The target was the polymer-forming cytoskeletal protein from Spirochaetota, possibly one domain of it.

Target sequence: MKEEKMSITNLEQDVLFKGKLKFKDTILSVKGKIEGVVESQNGKVIVENEGSIEGMMKSEVFENHGLFKGDAEIYKDCTLFSGSKIDGKIKVKSIMVEKGAVLNGTCQMEK

Starting antibody Fv, heavy and light chains, each numbered sequentially: VH: QVQLQESGPGLVAPSQSLSITCTVSGFSLTHFGVNWVRQPPGKGLEWLGMINKDDYTDYNSALKSRLSISKDNSKSQVFLKMNSLHTDDTARYYCARRSSRGSDYWGQGTTVTVSS VL: DIVLTQSPASLSASVGETVTITCRASGNINKNLAWYQQKQGKSPQLLVYYAKTLADGVPSRFSGSGSGTQYSLKINSLQPDDFGSYYCQHYSYPLTFGGGTKLEIK

In silico complex, binder last:
């Protein structure tokens, strides 16, 4: 039996989602725009280069290559890549910021 | 369809400057950056530098004093300039779309020969 | 700067064989490692990013692995179209390429 890839839910670039999106422990990849709430217990959120999330987000892992506006709580690892922007407030256990990423707001470290 | 195409001078004399234009289509330079990479004849790939979607630039530290990268978003063009050319700058020069996950689309490259 | 050491520098193999190419980093690169394939006279093409995620359209007989400082590209059931050069790259900061591996038909 061949090894399978981790399950990914993709919001494509032409999608605008308004509302509350919940998932448990898989990967959410955002090329489009989410306005609202994104919550996961042990999942991973990826905002792609062309993507954005505005509102509130909770996840175990967050990778930002695009734009996040609002409030986020990241239970383990947050990575901000070059050319990405966070505008707002984040609470994280661990953060890595690539040269050329922008954090406009506050970063609160969890104990 | 994502495309990148390099346009350069072909033959350039030593001590002169190199200018290469990368023209892109199928994506916006307001969403993606561009990497510049060269390959000398028979040799491997060498990263030269990049420009991201917000105009932030970074360069290969060994070449930084001789390089500049700029762009014009409205023309979908990225520009590489290299000063003070040496014969060992002879190479095929590529531009590639910079995704935060690597270079996912490449131009065909343009050959630049630095010779007297 | 991070130095990537690829091995082997060249490799001969037959169609149907399985080959493994390695890439060792001089410091931890946190899986920000890509693999590229370059066929003779062509531009490089992205195969793998984030150490083990296949780029769109890449056949499943390619697989990447590794973490920290040690990474590998595996090609199962080698096909005629797989010959060429393979490069690893640290594509986060600081960016650098490995020296390459030339894969030739035996």
């Amino acid at each position: 039996m061949k090894e399978e890839k981790m399950s990914i839910t993709n919001l494509e670039q032409d999608v605008l989602f308004k509302g509350k999106l919940k998932f448990k422990d898989t990967i959410l990849s955002v090329k489009g725009k989410i306005e609202g709430v994104v919550e996961s217990q042990n999942g991973k959120v990826i905002v792609e280069n062309e993507g954005s999330i505005e509102g509130m987000m909770k996840s175990e892992v967050f990778e930002n290559h695009g734009l996040f506006k609002g409030d986020a709580e990241i239970y383990k690892d947050c990575t901000l890549f070059s050319g990405s922007k966070i505008d707002g407030k984040i609470k994280v256990k661990s953060i890595m910021v690539e040269k050329g990423a922008v954090l406009n707001g506050t970063c609160q470290m969890e104990k | 369809q994502v495309q990148l195409q390099e346009s350069g001078p072909g033959l350039v004399a030593p001590s002169q400057s190199l200018s290469i234009t990368c023209t892109v289509s199928g994506f916006s330079l307001t969403h993606f950056g561009v990497n510049w990479v060269r390959q000398p004849p028979g040799k491997g790939l060498e990263w030269l530098g990049m420009i991201n979607k917000d105009d932030y630039t970074d360069y290969n530290s060994a070449l930084k004093s001789r390089l500049s990268i700029s762009k014009d978003n409205s023309k979908s063009q990225v520009f590489l300039k290299m000063n003070s050319l040496h014969t060992d700058d002879t190479a095929r020069y590529y531009c590639a779309r910079r995704s935060s996950r690597g270079s996912d689309y490449w131009g065909q490259g343009t050959t630049v020969t630095v010779s007297s | 700067d991070i130095v990537l050491t690829q091995s082997p520098a060249s490799l001969s193999a037959s169609v149907g064989e399985t080959v493994t190419i390695t890439c060792r980093a001089s410091g931890n690169i946190n899986k920000n490692l890509a693999w590229y394939q370059q066929k003779q006279g062509k531009s490089p093409q992205l195969l793998v990013y984030y150490a083990k995620t296949l780029a769109d359209g890449v056949p499943s007989r390619f697989s990447g692995s590794g973490s920290g400082t040690q990474y590998s590209l595996k090609i199962n059931s080698l096909q005629p179209d797989d010959f060429g050069s393979y490069y690893c790259q640290h594509y986060s900061y600081p960016l650098t390429f490995g020296g390459g591996t030339k894969l030739e038909i035996k």

The structures and the changes in binding described here were all calculated; none was measured in the laboratory.

### Heavy K53L + R101H

The first design changed two heavy-chain residues of the starting antibody, which served as the first reference. K53, in CDR-H2, hydrogen-bonded through its side chain to the backbone of target N49 and H65 and rested against G83. R101, in CDR-H3, formed a salt bridge with target E48. The edits K53L + R101H were predicted to destabilize the complex severely, and the reference was kept. The model gave no dependable placement for either new residue, so no new contacts can be described. Leucine can neither carry lysine's charge nor form its hydrogen bonds, which probably contributed, but the pair does not separate the two edits.

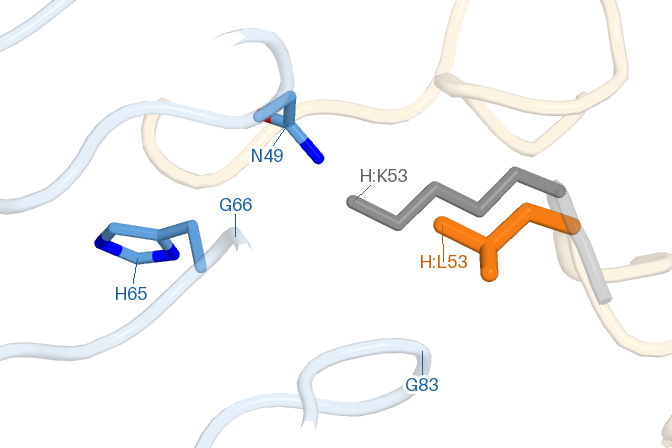
Close-up of heavy K53L, with the old side chain in gray, the new one in orange and target residues N49, H65, G66 and G83 in blue. Here and below, any dashes link polar atoms that lie close in one sampled model; the discussion ignores those that don't recur across predictions.

### Heavy K53D

The second design tested position 53 alone, replacing the same CDR-H2 lysine, with its hydrogen bonds to the backbone of target N49 and H65, by aspartate. Predicted affinity was far lower than that of the reference, which stayed unchanged. Again the modelled interface was too uncertain to read. Because this edit stood alone, the loss can be assigned to it. Aspartate is shorter than lysine and opposite in charge, so the likely cause is the loss of the long, positively charged chain.

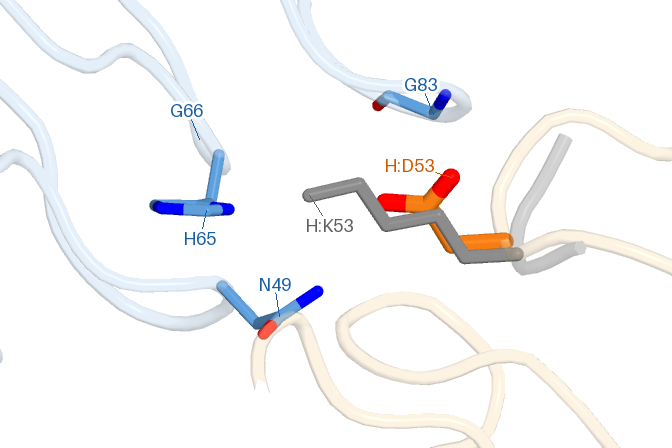
Close-up of heavy K53D, with target residues N49, H65, G66 and G83.

### Heavy F32E

F32, in CDR-H1, lay against target N49 and E50. This design replaced its aromatic ring with a glutamate. It was predicted to bind much worse than the reference and was not adopted. No reliable position emerged for E32. The probable reason is that the edit removed an aromatic surface and brought a negative charge towards the negatively charged E50.

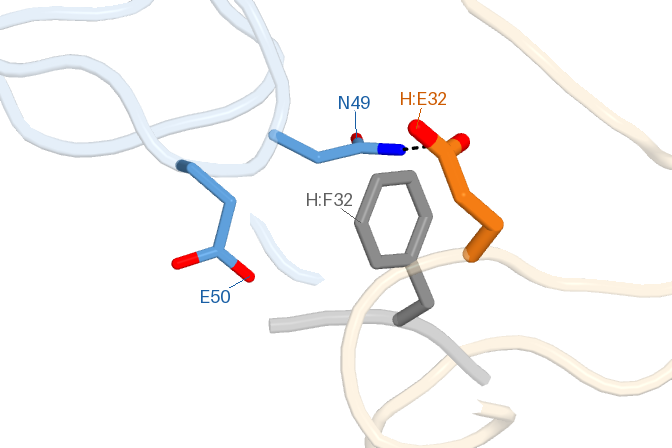
Close-up of heavy F32E, with target residues N49 and E50.

### Heavy R98K + S100V, light N32P

Here two CDR-H3 residues and one in CDR-L1 changed together. Heavy R98 made a salt bridge with target E98, heavy S100 rested against H65, and light N32 only grazed F81 and M96. The three edits were predicted to destabilize the complex strongly, so the reference remained in place. The new side chains could not be placed with confidence, and the contacts do not show which edit did the harm. Lysine keeps arginine's positive charge, so loss of charge at heavy 98 cannot be the explanation.

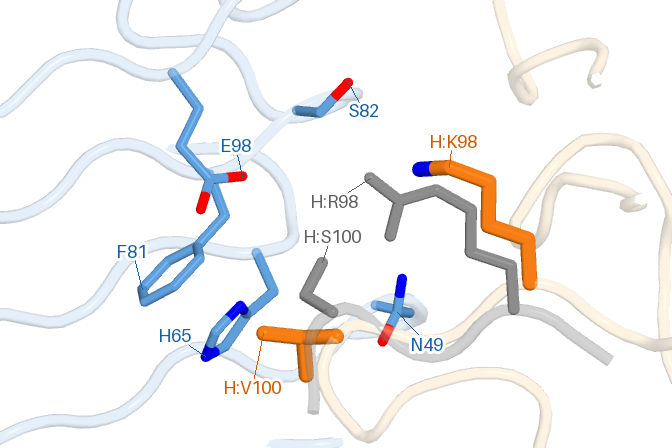
Close-up of heavy R98K and S100V, with target residues N49, H65, F81, S82 and E98.

### Heavy R101S, light Y50F + Y93H

This design combined a CDR-H3 edit with one in CDR-L2 and one in CDR-L3. Heavy R101 held its salt bridge with target E48, and light Y50 touched K44 and E63 only lightly. Light Y93 hydrogen-bonded to E98 through its backbone, formed another hydrogen bond with K99, and lay against both residues. The design was predicted to bind worse, and none of its edits was kept.

The modelled pose shifted. Heavy S101 had no lasting contact, while light F50 settled against K44, V61 and E63. Light H93 moved to M96, and the neighbouring light S92 lost its hydrogen bond to E98. The new contacts of F50 evidently did not compensate for the polar and charged contacts lost elsewhere, though the individual effects cannot be separated.

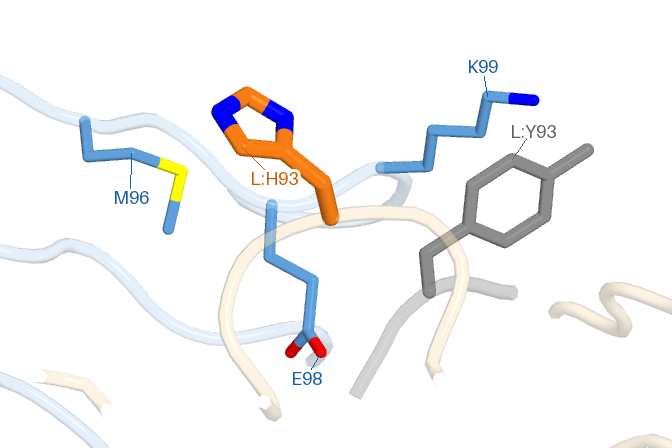
Close-up of light Y93H, with target residues M96, E98 and K99.

### Heavy Y56F, light Y93H

Histidine was tried again at light 93, this time with heavy Y56F in CDR-H2. Y56 lay against target K99 and G100; light Y93 had the same contacts with E98 and K99 as before. Predicted affinity was lower than that of the reference, which was retained. Heavy F56 kept its contacts with K99 and G100. Light H93 kept its backbone hydrogen bond to E98 but lost the hydrogen bond to K99. That lost bond is a plausible cause, although the two edits were not tested apart.

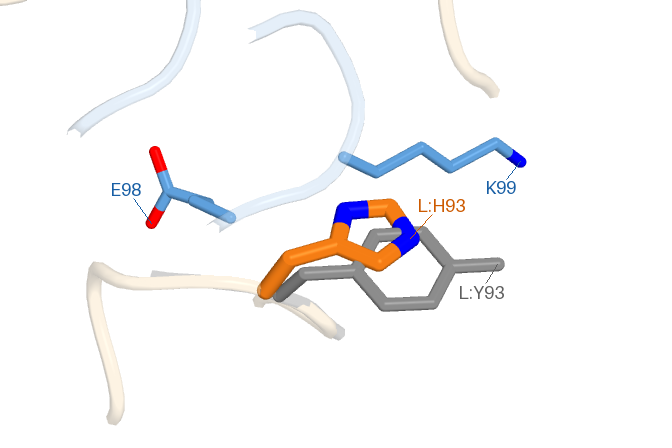
Close-up of light Y93H, with target residues E98 and K99.

### Light S92R

Light S92, in CDR-L3, hydrogen-bonded to target E98. A single edit replaced this small residue with arginine. The design was predicted to bind worse, and serine was kept. Despite its positive charge, R92 made no salt bridge with E98 and lay against F81 instead. Light Y93 lost its backbone hydrogen bond to E98, while light Y50 gained a hydrogen bond to E63. The much larger side chain probably disturbed the loop around it.

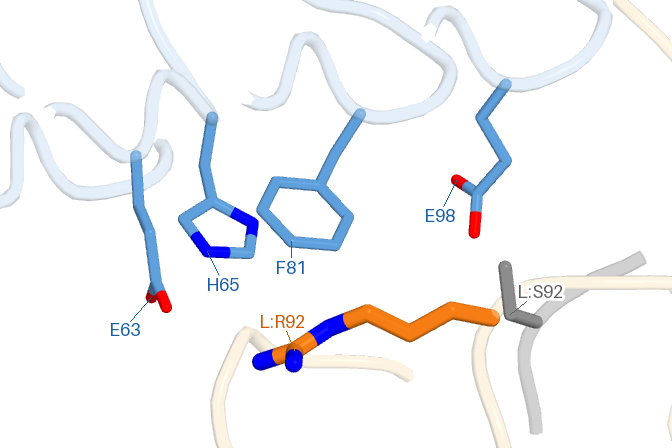
Close-up of light S92R, with target residues E63, H65, F81 and E98.

### Heavy H31S + F32S, light L54E

Two neighbouring CDR-H1 residues became serine, and a CDR-L2 leucine became glutamate. Heavy H31 lay against target E50, heavy F32 against N49 and E50, and light L54 against K5. The combination was predicted to destabilize the complex greatly and was not taken up. The model offered no trustworthy new contacts. Loss of the aromatic surface at F32 is a likely contributor, in keeping with F32E, but the shares of the three edits remain unknown.

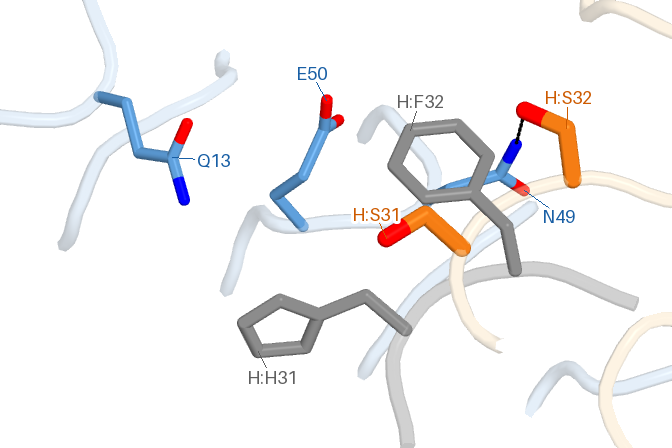
Close-up of heavy H31S and F32S, with target residues Q13, N49 and E50.

### Light N32G + Y50V + L54M

All three edits were in the light chain. N32 only skimmed target F81 and M96, Y50 did the same with K44 and E63, and L54 rested against K5. Predicted affinity was essentially unchanged, and the reference stayed as it was. None of the new residues held a steady contact. Most likely the original side chains contributed little in this pose, though opposing effects could also have cancelled.

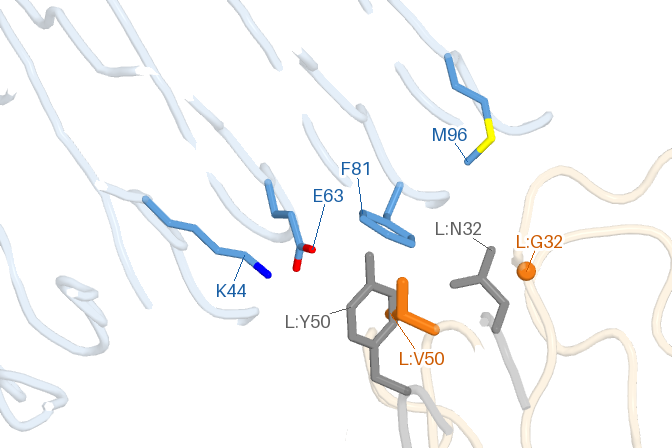
Close-up of light N32G and Y50V, with target residues K44, E63, F81 and M96.

### Light T53I + Y93L

Light T53, in CDR-L2, had no steady contact, whereas Y93 touched target E98 and K99 and hydrogen-bonded to both. The design with T53I + Y93L was predicted to bind better, and both edits entered the new reference.

I53 now lay against target I8. L93 kept its backbone hydrogen bond to E98 but lost its contacts with K99. The unedited light Y50 moved against M6 and K44. There were losses too: heavy R101 gave up its salt bridge with E48 and came near the like-charged target K31, and light S92 lost its hydrogen bond to E98. The new hydrophobic contact between I53 and I8 may explain the gain, but the design does not isolate it.

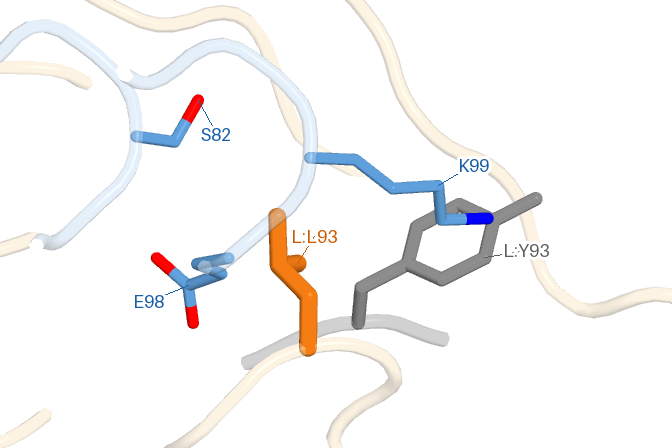
Close-up of light Y93L, with target residues S82, E98 and K99.

### Heavy H31F + Y56F, light N30R

In the new reference, heavy H31 lay against target E50 and heavy Y56 against K99 and G100, while light N30, in CDR-L1, had no steady contact. Together the three edits were predicted to stabilize the complex, and all were carried forward. Both phenylalanines kept the contacts of the residues they replaced. Light R30 formed a salt bridge with D77 and a hydrogen bond to S94. Attraction between opposite charges at R30 is a reasonable explanation, but the edits were not separated.

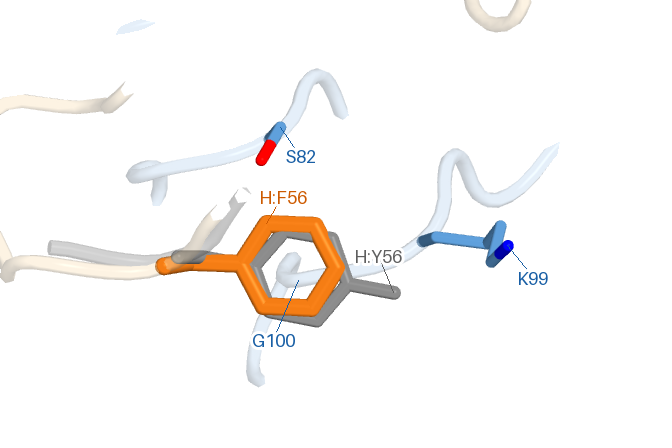
Close-up of heavy Y56F, with target residues S82, K99 and G100.

### Light N32F

This single edit placed phenylalanine at light 32, where asparagine had only brushed target E63, F81 and M96. Predicted affinity was higher, and N32F joined the reference. F32 lay firmly against E63, T79 and F81. Its larger, aromatic surface probably suited this patch, particularly F81, better than the small polar asparagine did.

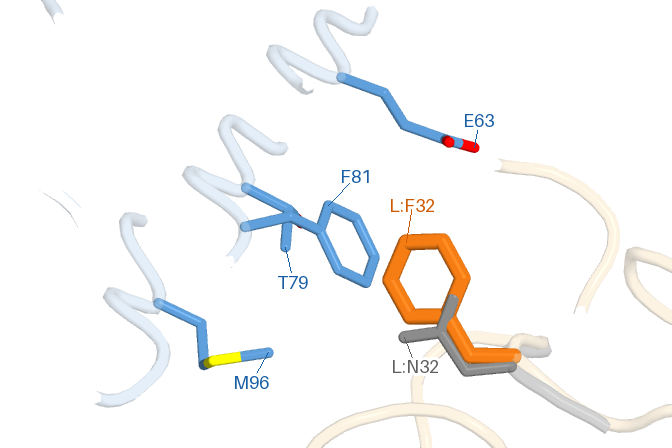
Close-up of light N32F, with target residues E63, T79, F81 and M96.

### Light Y50L + L93F

Light Y50 now rested against target M6 and K44, and light L93 combined a backbone hydrogen bond to E98 with side-chain contact. Changing both was predicted to weaken binding greatly, so the reference was unchanged. L50 merely grazed E63. F93 touched S82 and E98 but lost the backbone hydrogen bond. Across the interface, heavy K53 lost its hydrogen bonds to the backbone of N49 and H65. That last loss may account for much of the damage, given the result for K53D, though which edit caused it is unclear.

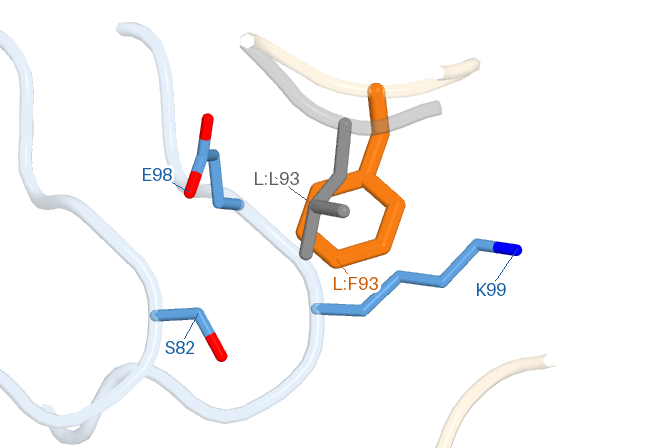
Close-up of light L93F, with target residues S82, E98 and K99.

### Heavy F56S, light Y50E

Heavy F56 lay against target K99 and G100, and light Y50 against M6 and K44. Replacing them with serine and glutamate was predicted to destabilize the complex severely, and neither edit was kept. Heavy S56 barely reached S82. Light E50 formed a salt bridge with K44 but also sat near the like-charged E63, and light I53 lost its contact with I8. The lost aromatic surfaces probably outweighed the new salt bridge, but the two edits cannot be judged separately.

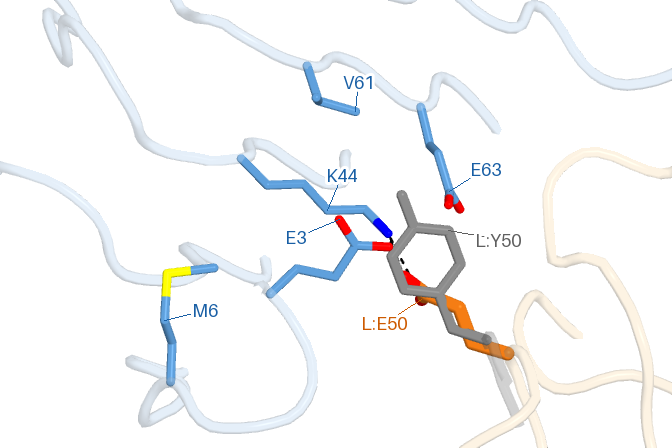
Close-up of light Y50E, with target residues E3, M6, K44, V61 and E63.

### Light R30Y + F32I + L54A

In the reference, light R30 now lay against target M96 rather than pairing with D77. F32 covered E63, T79 and F81, and L54 only just met K5. The triple edit was predicted to bind worse and was set aside. Y30 made slight contact with D77 and S94, I32 retained only F81, and A54 had no steady contact. Light I53 also lost I8. The smaller, non-aromatic isoleucine probably covered less of the target, but the other edits may have contributed.

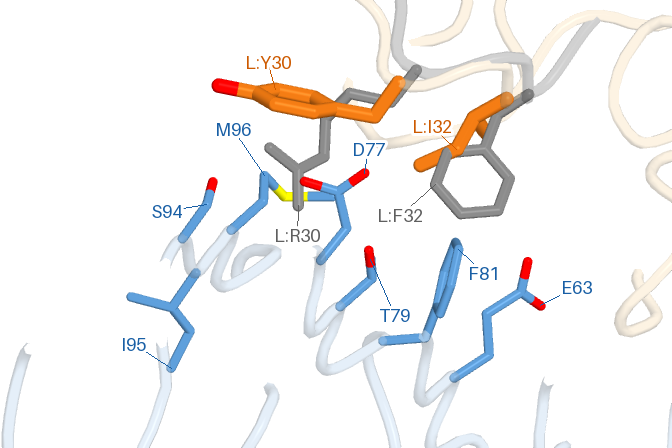
Close-up of light R30Y and F32I, with target residues E63, D77, T79, F81, S94, I95 and M96.

### The best design

The best design overall was the one completed by light N32F. It carried heavy H31F + Y56F and light N30R + N32F + T53I + Y93L, and its predicted affinity was far higher than that of the starting antibody.

Final antibody Fv, heavy and light chains: VH: QVQLQESGPGLVAPSQSLSITCTVSGFSLTFFGVNWVRQPPGKGLEWLGMINKDDFTDYNSALKSRLSISKDNSKSQVFLKMNSLHTDDTARYYCARRSSRGSDYWGQGTTVTVSS VL: DIVLTQSPASLSASVGETVTITCRASGNIRKFLAWYQQKQGKSPQLLVYYAKILADGVPSRFSGSGSGTQYSLKINSLQPDDFGSYYCQHYSLPLTFGGGTKLEIK

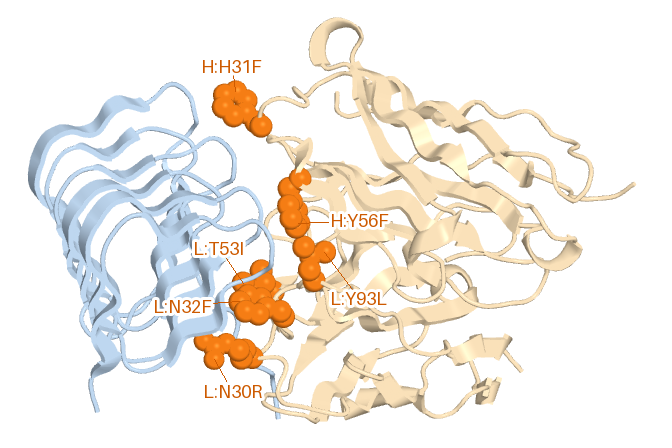
The whole final complex, with the target in pale blue, the binder in pale orange and the side chains that differ from the start as orange spheres.

### What this target wants from a binder

The predictions favored a long, positively charged side chain at heavy 53, where lysine reached the backbone of target N49 and H65. Heavy 32 favored an aromatic residue beside N49 and E50, and an acid there should be avoided. Heavy 56 probably also needs an aromatic ring against K99 and G100: tyrosine and phenylalanine made the same contacts, while serine appeared only in a much weaker combination. Heavy R98 paired with target E98 throughout the better designs, but its importance was never isolated.

On the light chain, the clearest preference was for phenylalanine at 32, over E63, T79 and F81. A hydrophobic residue at 53, near I8, and leucine at 93, with its backbone hydrogen bond to E98, belonged to an improved pair, so their separate merits remain open. So does that of arginine at 30, whose modelled partner changed from D77 to M96. Position 92 favored a small serine over a bulky arginine. Tyrosine at 50 became useful once it lay against M6 and K44; an acid there risks repulsion from E63.